The starting design was a 64-residue helical minibinder, and the modelling could not seat it convincingly anywhere on its target, 4-carboxymuconolactone decarboxylase from Methanocella (possibly just one domain). All structures and binding effects here came from computation, not experiment.

Target: MKFENTLKGIFGKEPDDAVQELLKNIEDDYGEVPFILKAMSDRPNVLLPKIIYDDAVLRNPEHLDETTVELITIGVATALKCDHCLKMHLRVARRKGIPEEKVFETILLASALSNTAALAQAMRVFEADKEEHRDTEAFKDECPGCIVYENNHKNLNGNDKTD

Starting binder: GELTIDELDEVARKLYDLGSRFAIAFVLNRLYRKSKNDPARRRGIYEIARKYLPDDADAVLDAR

In silico complex, binder last:
Amino acid sequence: MKFENTLKGIFGKEPDDAVQELLKNIEDDYGEVPFILKAMSDRPNVLLPKIIYDDAVLRNPEHLDETTVELITIGVATALKCDHCLKMHLRVARRKGIPEEKVFETILLASALSNTAALAQAMRVFEADKEEHRDTEAFKDECPGCIVYENNHKNLNGNDKTD
Amino acid sequence: GELTIDELDEVARKLYDLGSRFAIAFVLNRLYRKSKNDPARRRGIYEIARKYLPDDADAVLDAR
Repeated sequence: MKFENTLKGIFGKEPDDAVQELLKNIEDDYGEVPFILKAMSDRPNVLLPKIIYDDAVLRNPEHLDETTVELITIGVATALKCDHCLKMHLRVARRKGIPEEKVFETILLASALSNTAALAQAMRVFEADKEEHRDTEAFKDECPGCIVYENNHKNLNGNDKTD
Repeated sequence: GELTIDELDEVARKLYDLGSRFAIAFVLNRLYRKSKNDPARRRGIYEIARKYLPDDADAVLDAR
């Protein structure tokens, strides 16, 4: 809850014990300990700074309210296609009483931006390819991977290709 | 409760022993900004920053 409570978790403790105390506090906040934090629990030199930063940014931000943080996090998890992050934060949103309609609309917003980014990237490459190869008739003879694969099979089996 | 300056020094020392100057800077900056109305606490935080981040203390605590 308070950033200073997170810091107290490392006061007067060895690093391994500090990790365990902080993971317990995160469990109290989220209802579970995220897998990656458990998986890194034997590396306190990396994990403790990460927990401190995440606490300040995700759990105890200075300017964003709790609903805003959860909706942003759900949107980011959707765009990153992180099922584990999304499942956990959907549960957190439910525990905080965030309306289902806001959560679903956040997913739609993240999905719409992801779609637009994919289209924009592809269309830039598609248009560039058309301009660079305006008079080119086929791609077949320009597939270096295909050439290497065929040559290897010719060298082993003479002229036959079975792939 | 709020961390005392002695407790904060111990937190900073442990982070220093772990090799994370970033975590020290981040913690001290955040607590320094929250202490705008407590000059004694700000002085204590500054002394900790000078102890563990001697080359960067002013920049760390003045960062916005």

The first step, E2R+E10D+V11I, changed the binder's N-terminal loop and helix 1, where the old residues had no dependable contacts. I'd call it a predicted winner, and it became the running best. I11 nestled against target L7, I10 and F11, while D10 leaned on target F11 and hydrogen-bonded to the G12 backbone. R2 only grazed the target. Isoleucine's extra carbon plausibly suited that hydrophobic patch, though the edits share the credit.

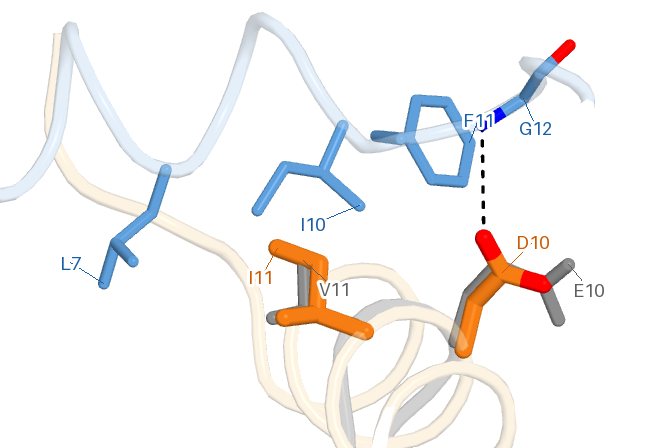
V11I and E10D beside target L7, I10, F11 and G12, with old side chains gray, new ones orange and target residues blue. Only one of the repeated predictions is pictured each time, with dashes for its possible hydrogen bonds; a bond that most other predictions lack is treated as absent in the text.

R2D+R30Y replaced that grazing arginine and R30 of helix 2, which lay against target F3, A56 and E62 and hydrogen-bonded to the A56 and N60 backbone. Predicted engagement fell, and no reliable pose remained. Tyrosine probably could not reproduce arginine's grip on backbone carbonyls, though R2D may also have hurt.

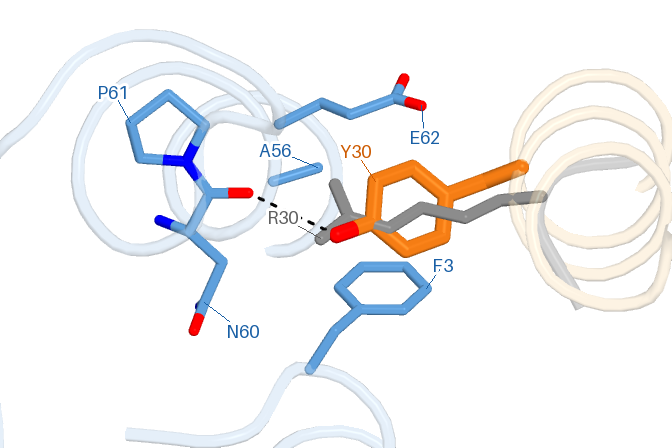
R30Y with target F3, A56, N60, P61 and E62.

E47R reversed a charge on helix 3 that had no lasting target contact. Put simply, the binder was expected to stick as before, and the edit was dropped. The arginine found no partner either.

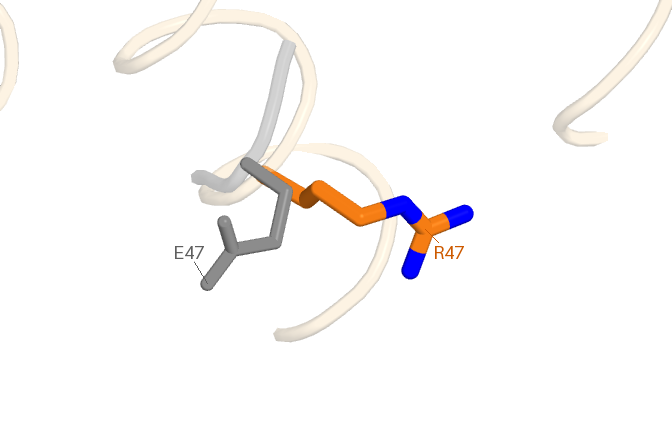
E47R, with no target residue close enough to draw.

R2M+F26Y+L31V revisited R2 and altered two helix 2 residues: F26, resting on target Y53 and A56, and L31, on target E4. I'd call it a heavy loser for predicted binding. The binder no longer settled in place, perhaps because a hydroxyl was awkward to bury at 26, or because valine is short and a poor helix former.

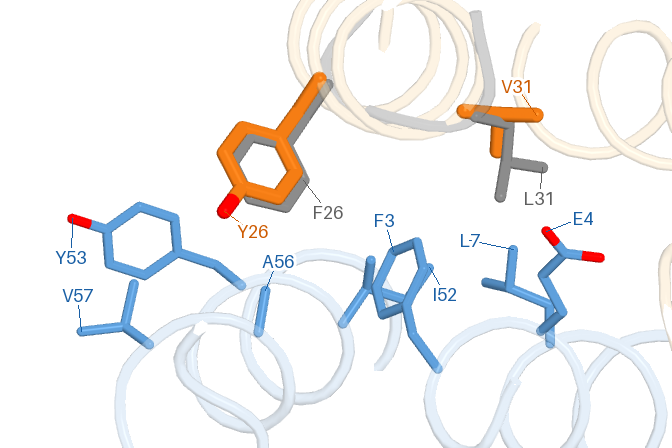
F26Y and L31V with target F3, E4, L7, I52, Y53, A56 and V57.

D10G+V27T+R41P removed D10's hold on target F11 and G12, V27's contact with target L7 and I52, and a salt bridge from R41 of helix 3 to target E4. Computed engagement dropped, leaving the pose uncertain. Glycine and proline both tend to destabilize helices, and threonine brought a hydroxyl to a greasy spot, so any could have been responsible.

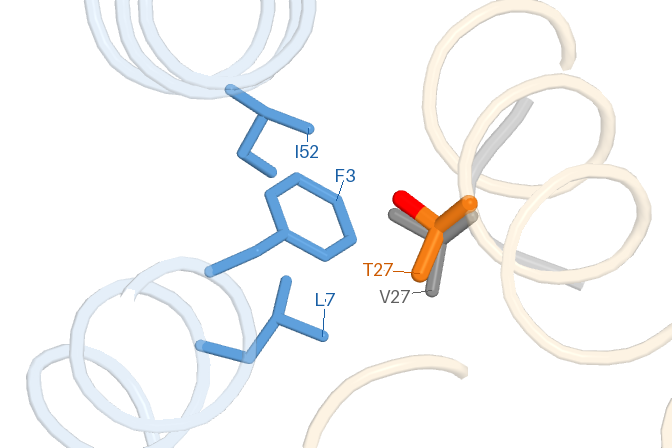
V27T with target F3, L7 and I52.

E7L+F22G changed E7 of helix 1, which lay on target F11, and F22 of helix 2, on target Y53. The binder was predicted to stick far less tightly and had no clear placement. Glycine may have loosened helix 2, or leucine may have fitted poorly at 7.

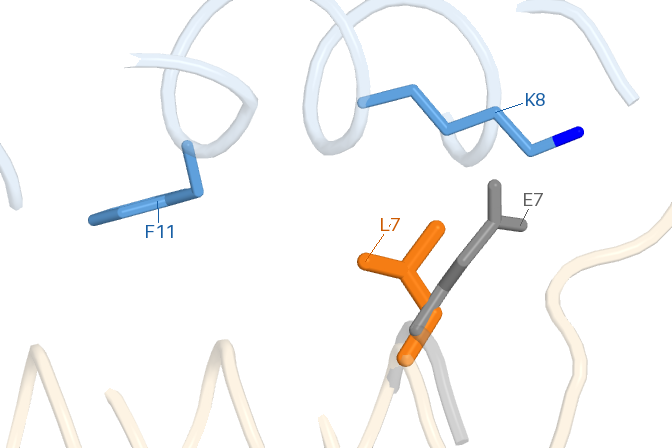
E7L with target K8 and F11.

S20A+F22S altered the loop residue S20, touching target P49, and again removed the ring from target Y53. I'd call this a predicted winner, and it became the running best. A20 just brushed target N45 and P49, and S22 made no steady contact. The ring was evidently dispensable, but the contacts don't explain the gain.

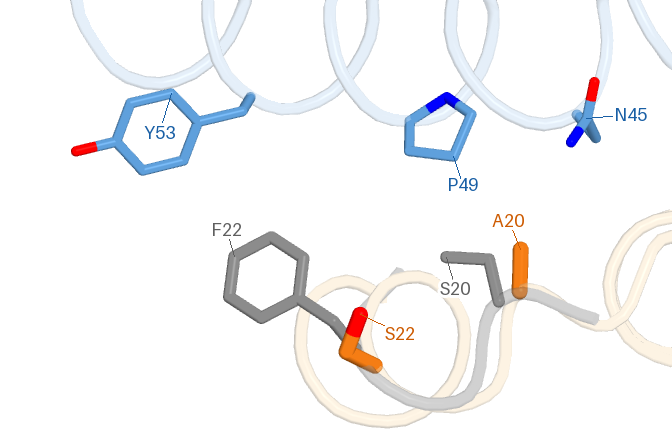
S20A and F22S with target N45, P49 and Y53.

I11G+L15K replaced two helix 1 hydrophobes, I11 on target L7, I10 and F11, and L15 on target I52. Modelled engagement fell sharply, with no trustworthy pose. Stripping one side chain and putting a charge on the other likely spoiled the hydrophobic face.

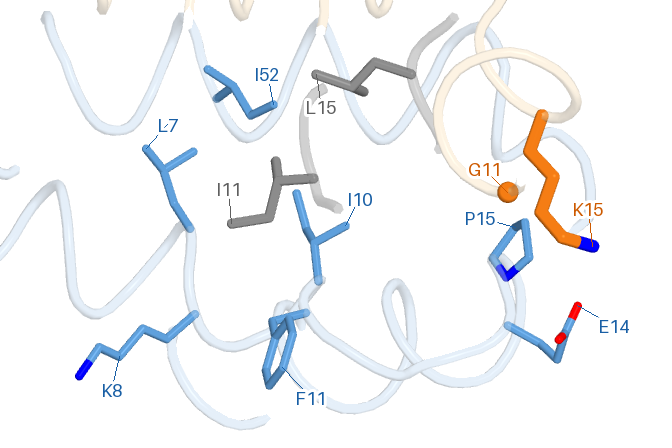
I11G and L15K, laid onto the earlier design's pose, with target L7, K8, I10, F11, E14, P15 and I52.

A23W swapped the helix 2 alanine sitting against target P49 for tryptophan. Put simply, the binder was expected to hold much more weakly, and its placement became uncertain. I suspect the helix ran too close to the target to admit an indole.

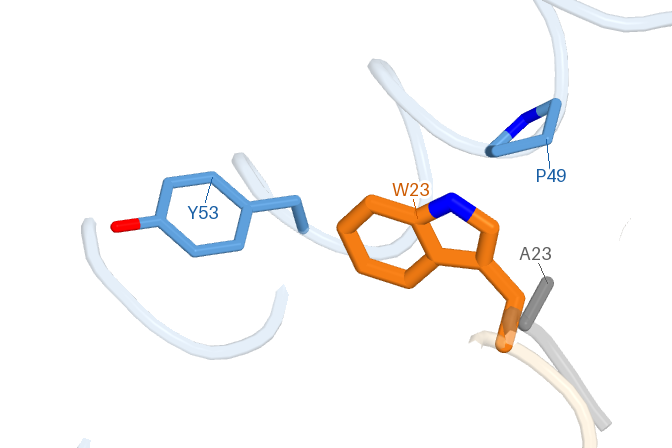
A23W with target P49 and Y53.

E7D+F26Y+R41G changed E7 on target F11, F26 on target I52, Y53 and A56, and R41, paired with target E4. I'd call it a major predicted loser, with no settled pose. Tyrosine at 26 was again a suspect, but so were the shortened side chain at 7 and the missing salt bridge.

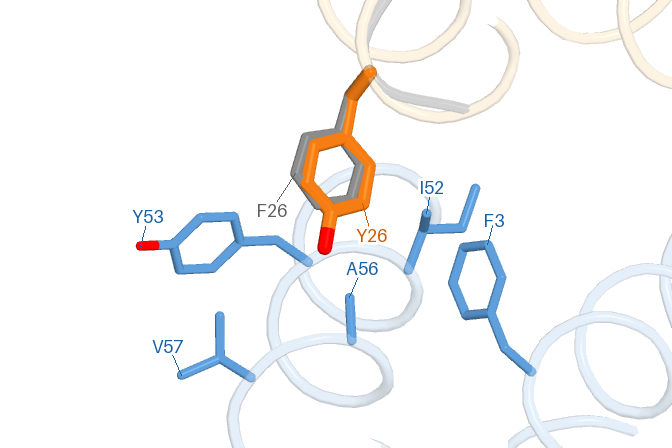
F26Y, laid onto the earlier design's pose, with target F3, I52, Y53, A56 and V57.

F26L+R30H replaced that same phenylalanine along with R30, which lay on target F3 and A56 and bonded to the A56 and N60 backbone. Predicted engagement was greatly reduced, and no convincing pose emerged. Leucine offers less surface than the ring, and histidine probably lacked arginine's reach.

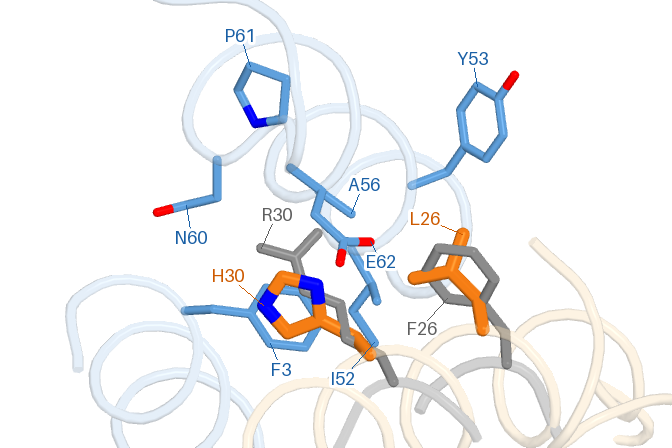
F26L and R30H with target F3, I52, Y53, A56, N60, P61 and E62.

R43E reversed another helix 3 charge with no persistent target contact. In the model the binder stuck about as well, so R43 stayed. The glutamate also remained clear of the target, presumably too distant to matter.

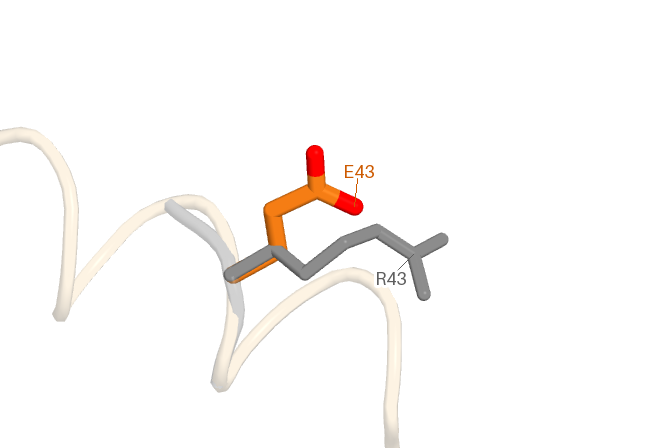
R43E, with no target residue close enough to draw.

R33N replaced the helix 2 arginine that formed a salt bridge with target E62. I'd call it a loser for predicted binding. The short, neutral asparagine made no steady contact. Binder R30 took up a salt bridge with target E62, but apparently did not make up the loss.

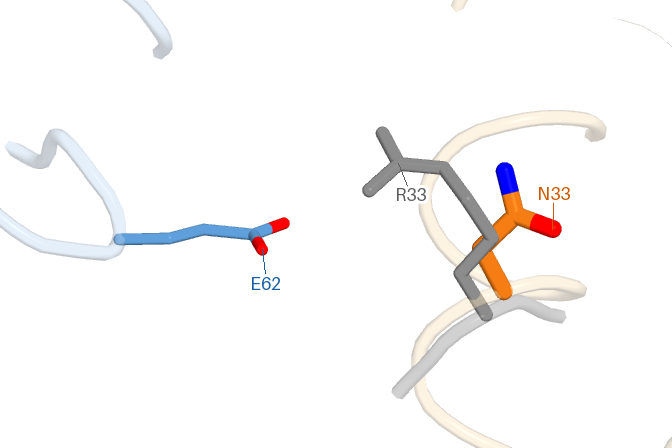
R33N with target E62.

K14R exchanged the helix 1 lysine lying against target G12 and K13 for arginine. Computed engagement improved greatly, making this the running best. R14 kept those contacts, reached target I10, hydrogen-bonded to the target K13 backbone and formed a salt bridge with target E14. The charge was unchanged, so the gain likely came from the longer reach and broad guanidinium group, which could engage backbone and carboxylate together.

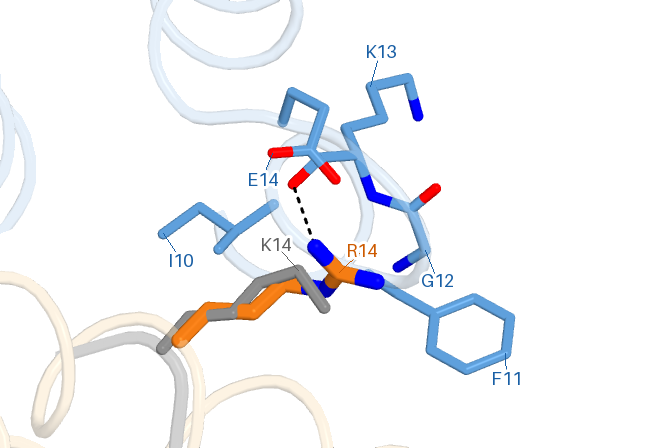
K14R with target I10, F11, G12, K13 and E14.

E7R+L15A+A20R changed E7 on target F11, L15 on target I52, and A20 near target N45 and P49. Put simply, predicted binding was far weaker, and the pose could not be pinned down. Alanine may have left a gap over target I52, while either arginine could have added crowding or unwelcome charge.

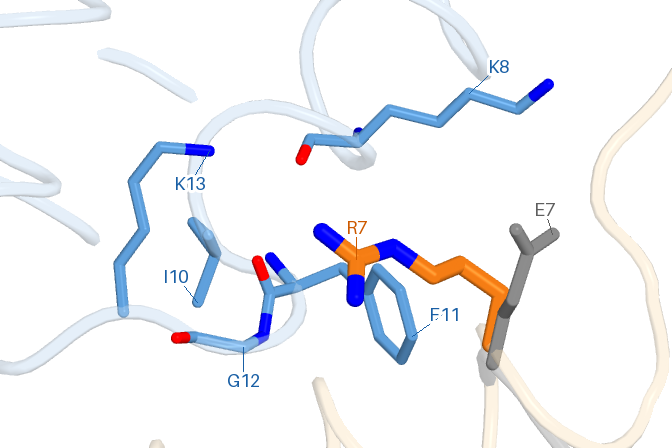
E7R, laid onto the earlier design's pose, with target K8, I10, F11, G12 and K13.

R2K+L31Q altered R2, by then resting on target M1, and L31, on target E4. I'd call it a large predicted loss. K2 only skimmed target M1. Q31 hydrogen-bonded to target E4 and binder K34 gained a salt bridge to it, but binder L3's backbone hydrogen bond and R41's salt bridge to that glutamate disappeared. The new polar contacts seem to have been a poor trade.

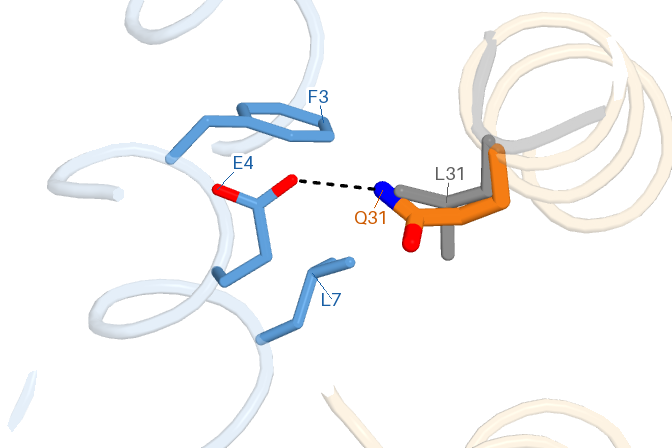
L31Q with target F3, E4 and L7.

A20K+A23L+L31F enlarged A20, near target N45 and P49, A23, on target P49, and L31, on target E4. Modelled engagement dropped steeply. K20 and L23 both met target P49, and F31 spread across target F3, E4 and L7. However, binder I11 left target F11, D10 lost its bond to target G12, and R2 left target M1. The added bulk may have levered helix 1 out of position.

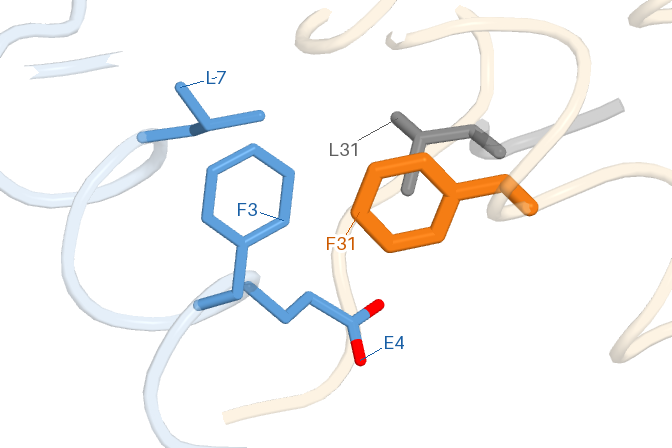
L31F with target F3, E4 and L7.

K36R changed a loop lysine that had no regular target contact. The binder was expected to stick just as before, and K36 was retained. Unlike at 14, arginine here apparently had nothing to reach.

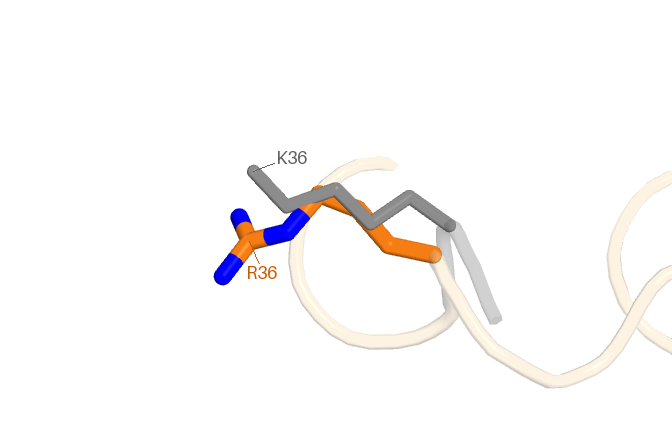
K36R, with no target residue close enough to draw.

A59P put proline in helix 4, where the alanine made no steady target contact. I'd call it neutral for predicted binding, and it was not kept. P59 also stayed off the target. Binder R2 lost its contact with target M1, suggesting that contact mattered little.

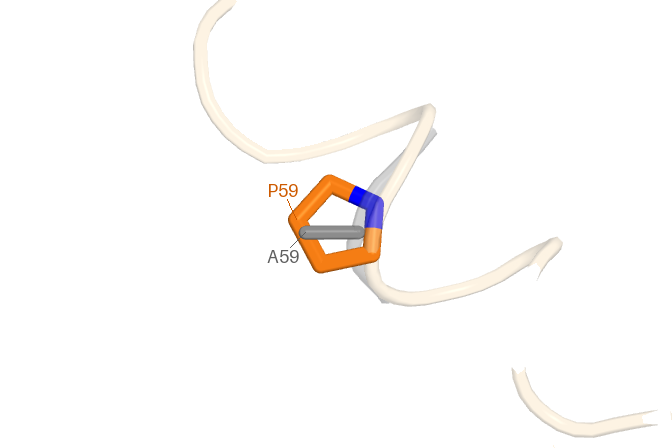
A59P, with no target residue close enough to draw.

The best design overall carried E2R+E10D+V11I+K14R+S20A+F22S. It had a confidently modelled interface and was predicted to bind far better than the start.

Final binder: GRLTIDELDDIARRLYDLGARSAIAFVLNRLYRKSKNDPARRRGIYEIARKYLPDDADAVLDAR

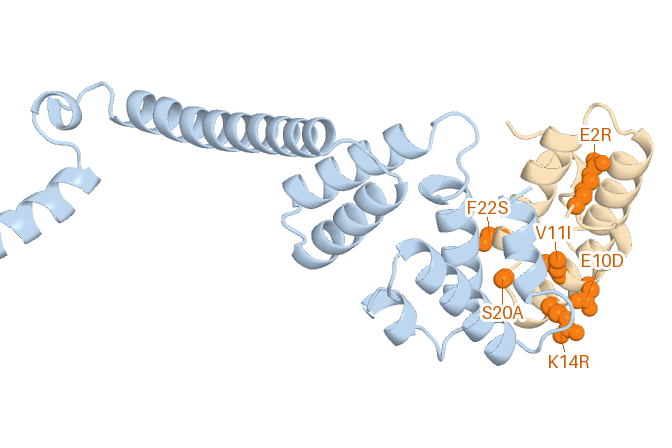
The whole final complex, target pale blue and binder pale orange, with side chains that differ from the start as orange spheres.

The predictions favored a snug hydrophobic face on binder helices 1 and 2: I11 against target L7, I10 and F11, L15 and V27 against target I52, F26 against target I52, Y53 and A56, and a small residue at 23 facing target P49. Around it they favored long arginines, with R14 reaching target E14 and the K13 backbone, and R33 reaching target E62. Single edits supported positions 14, 23 and 33. The rest was inferred from combined edits, as was the value of binder E7 and D10 by target F11, R30 on the target A56 and N60 backbone, and L31 and R41 at target E4.

The models argued against bulk at binder position 23, charged or polar replacements in the hydrophobic face, and glycine or proline in the contacting helices. The substitutions at binder positions 36, 43, 47 and 59, away from the target, made little predicted difference.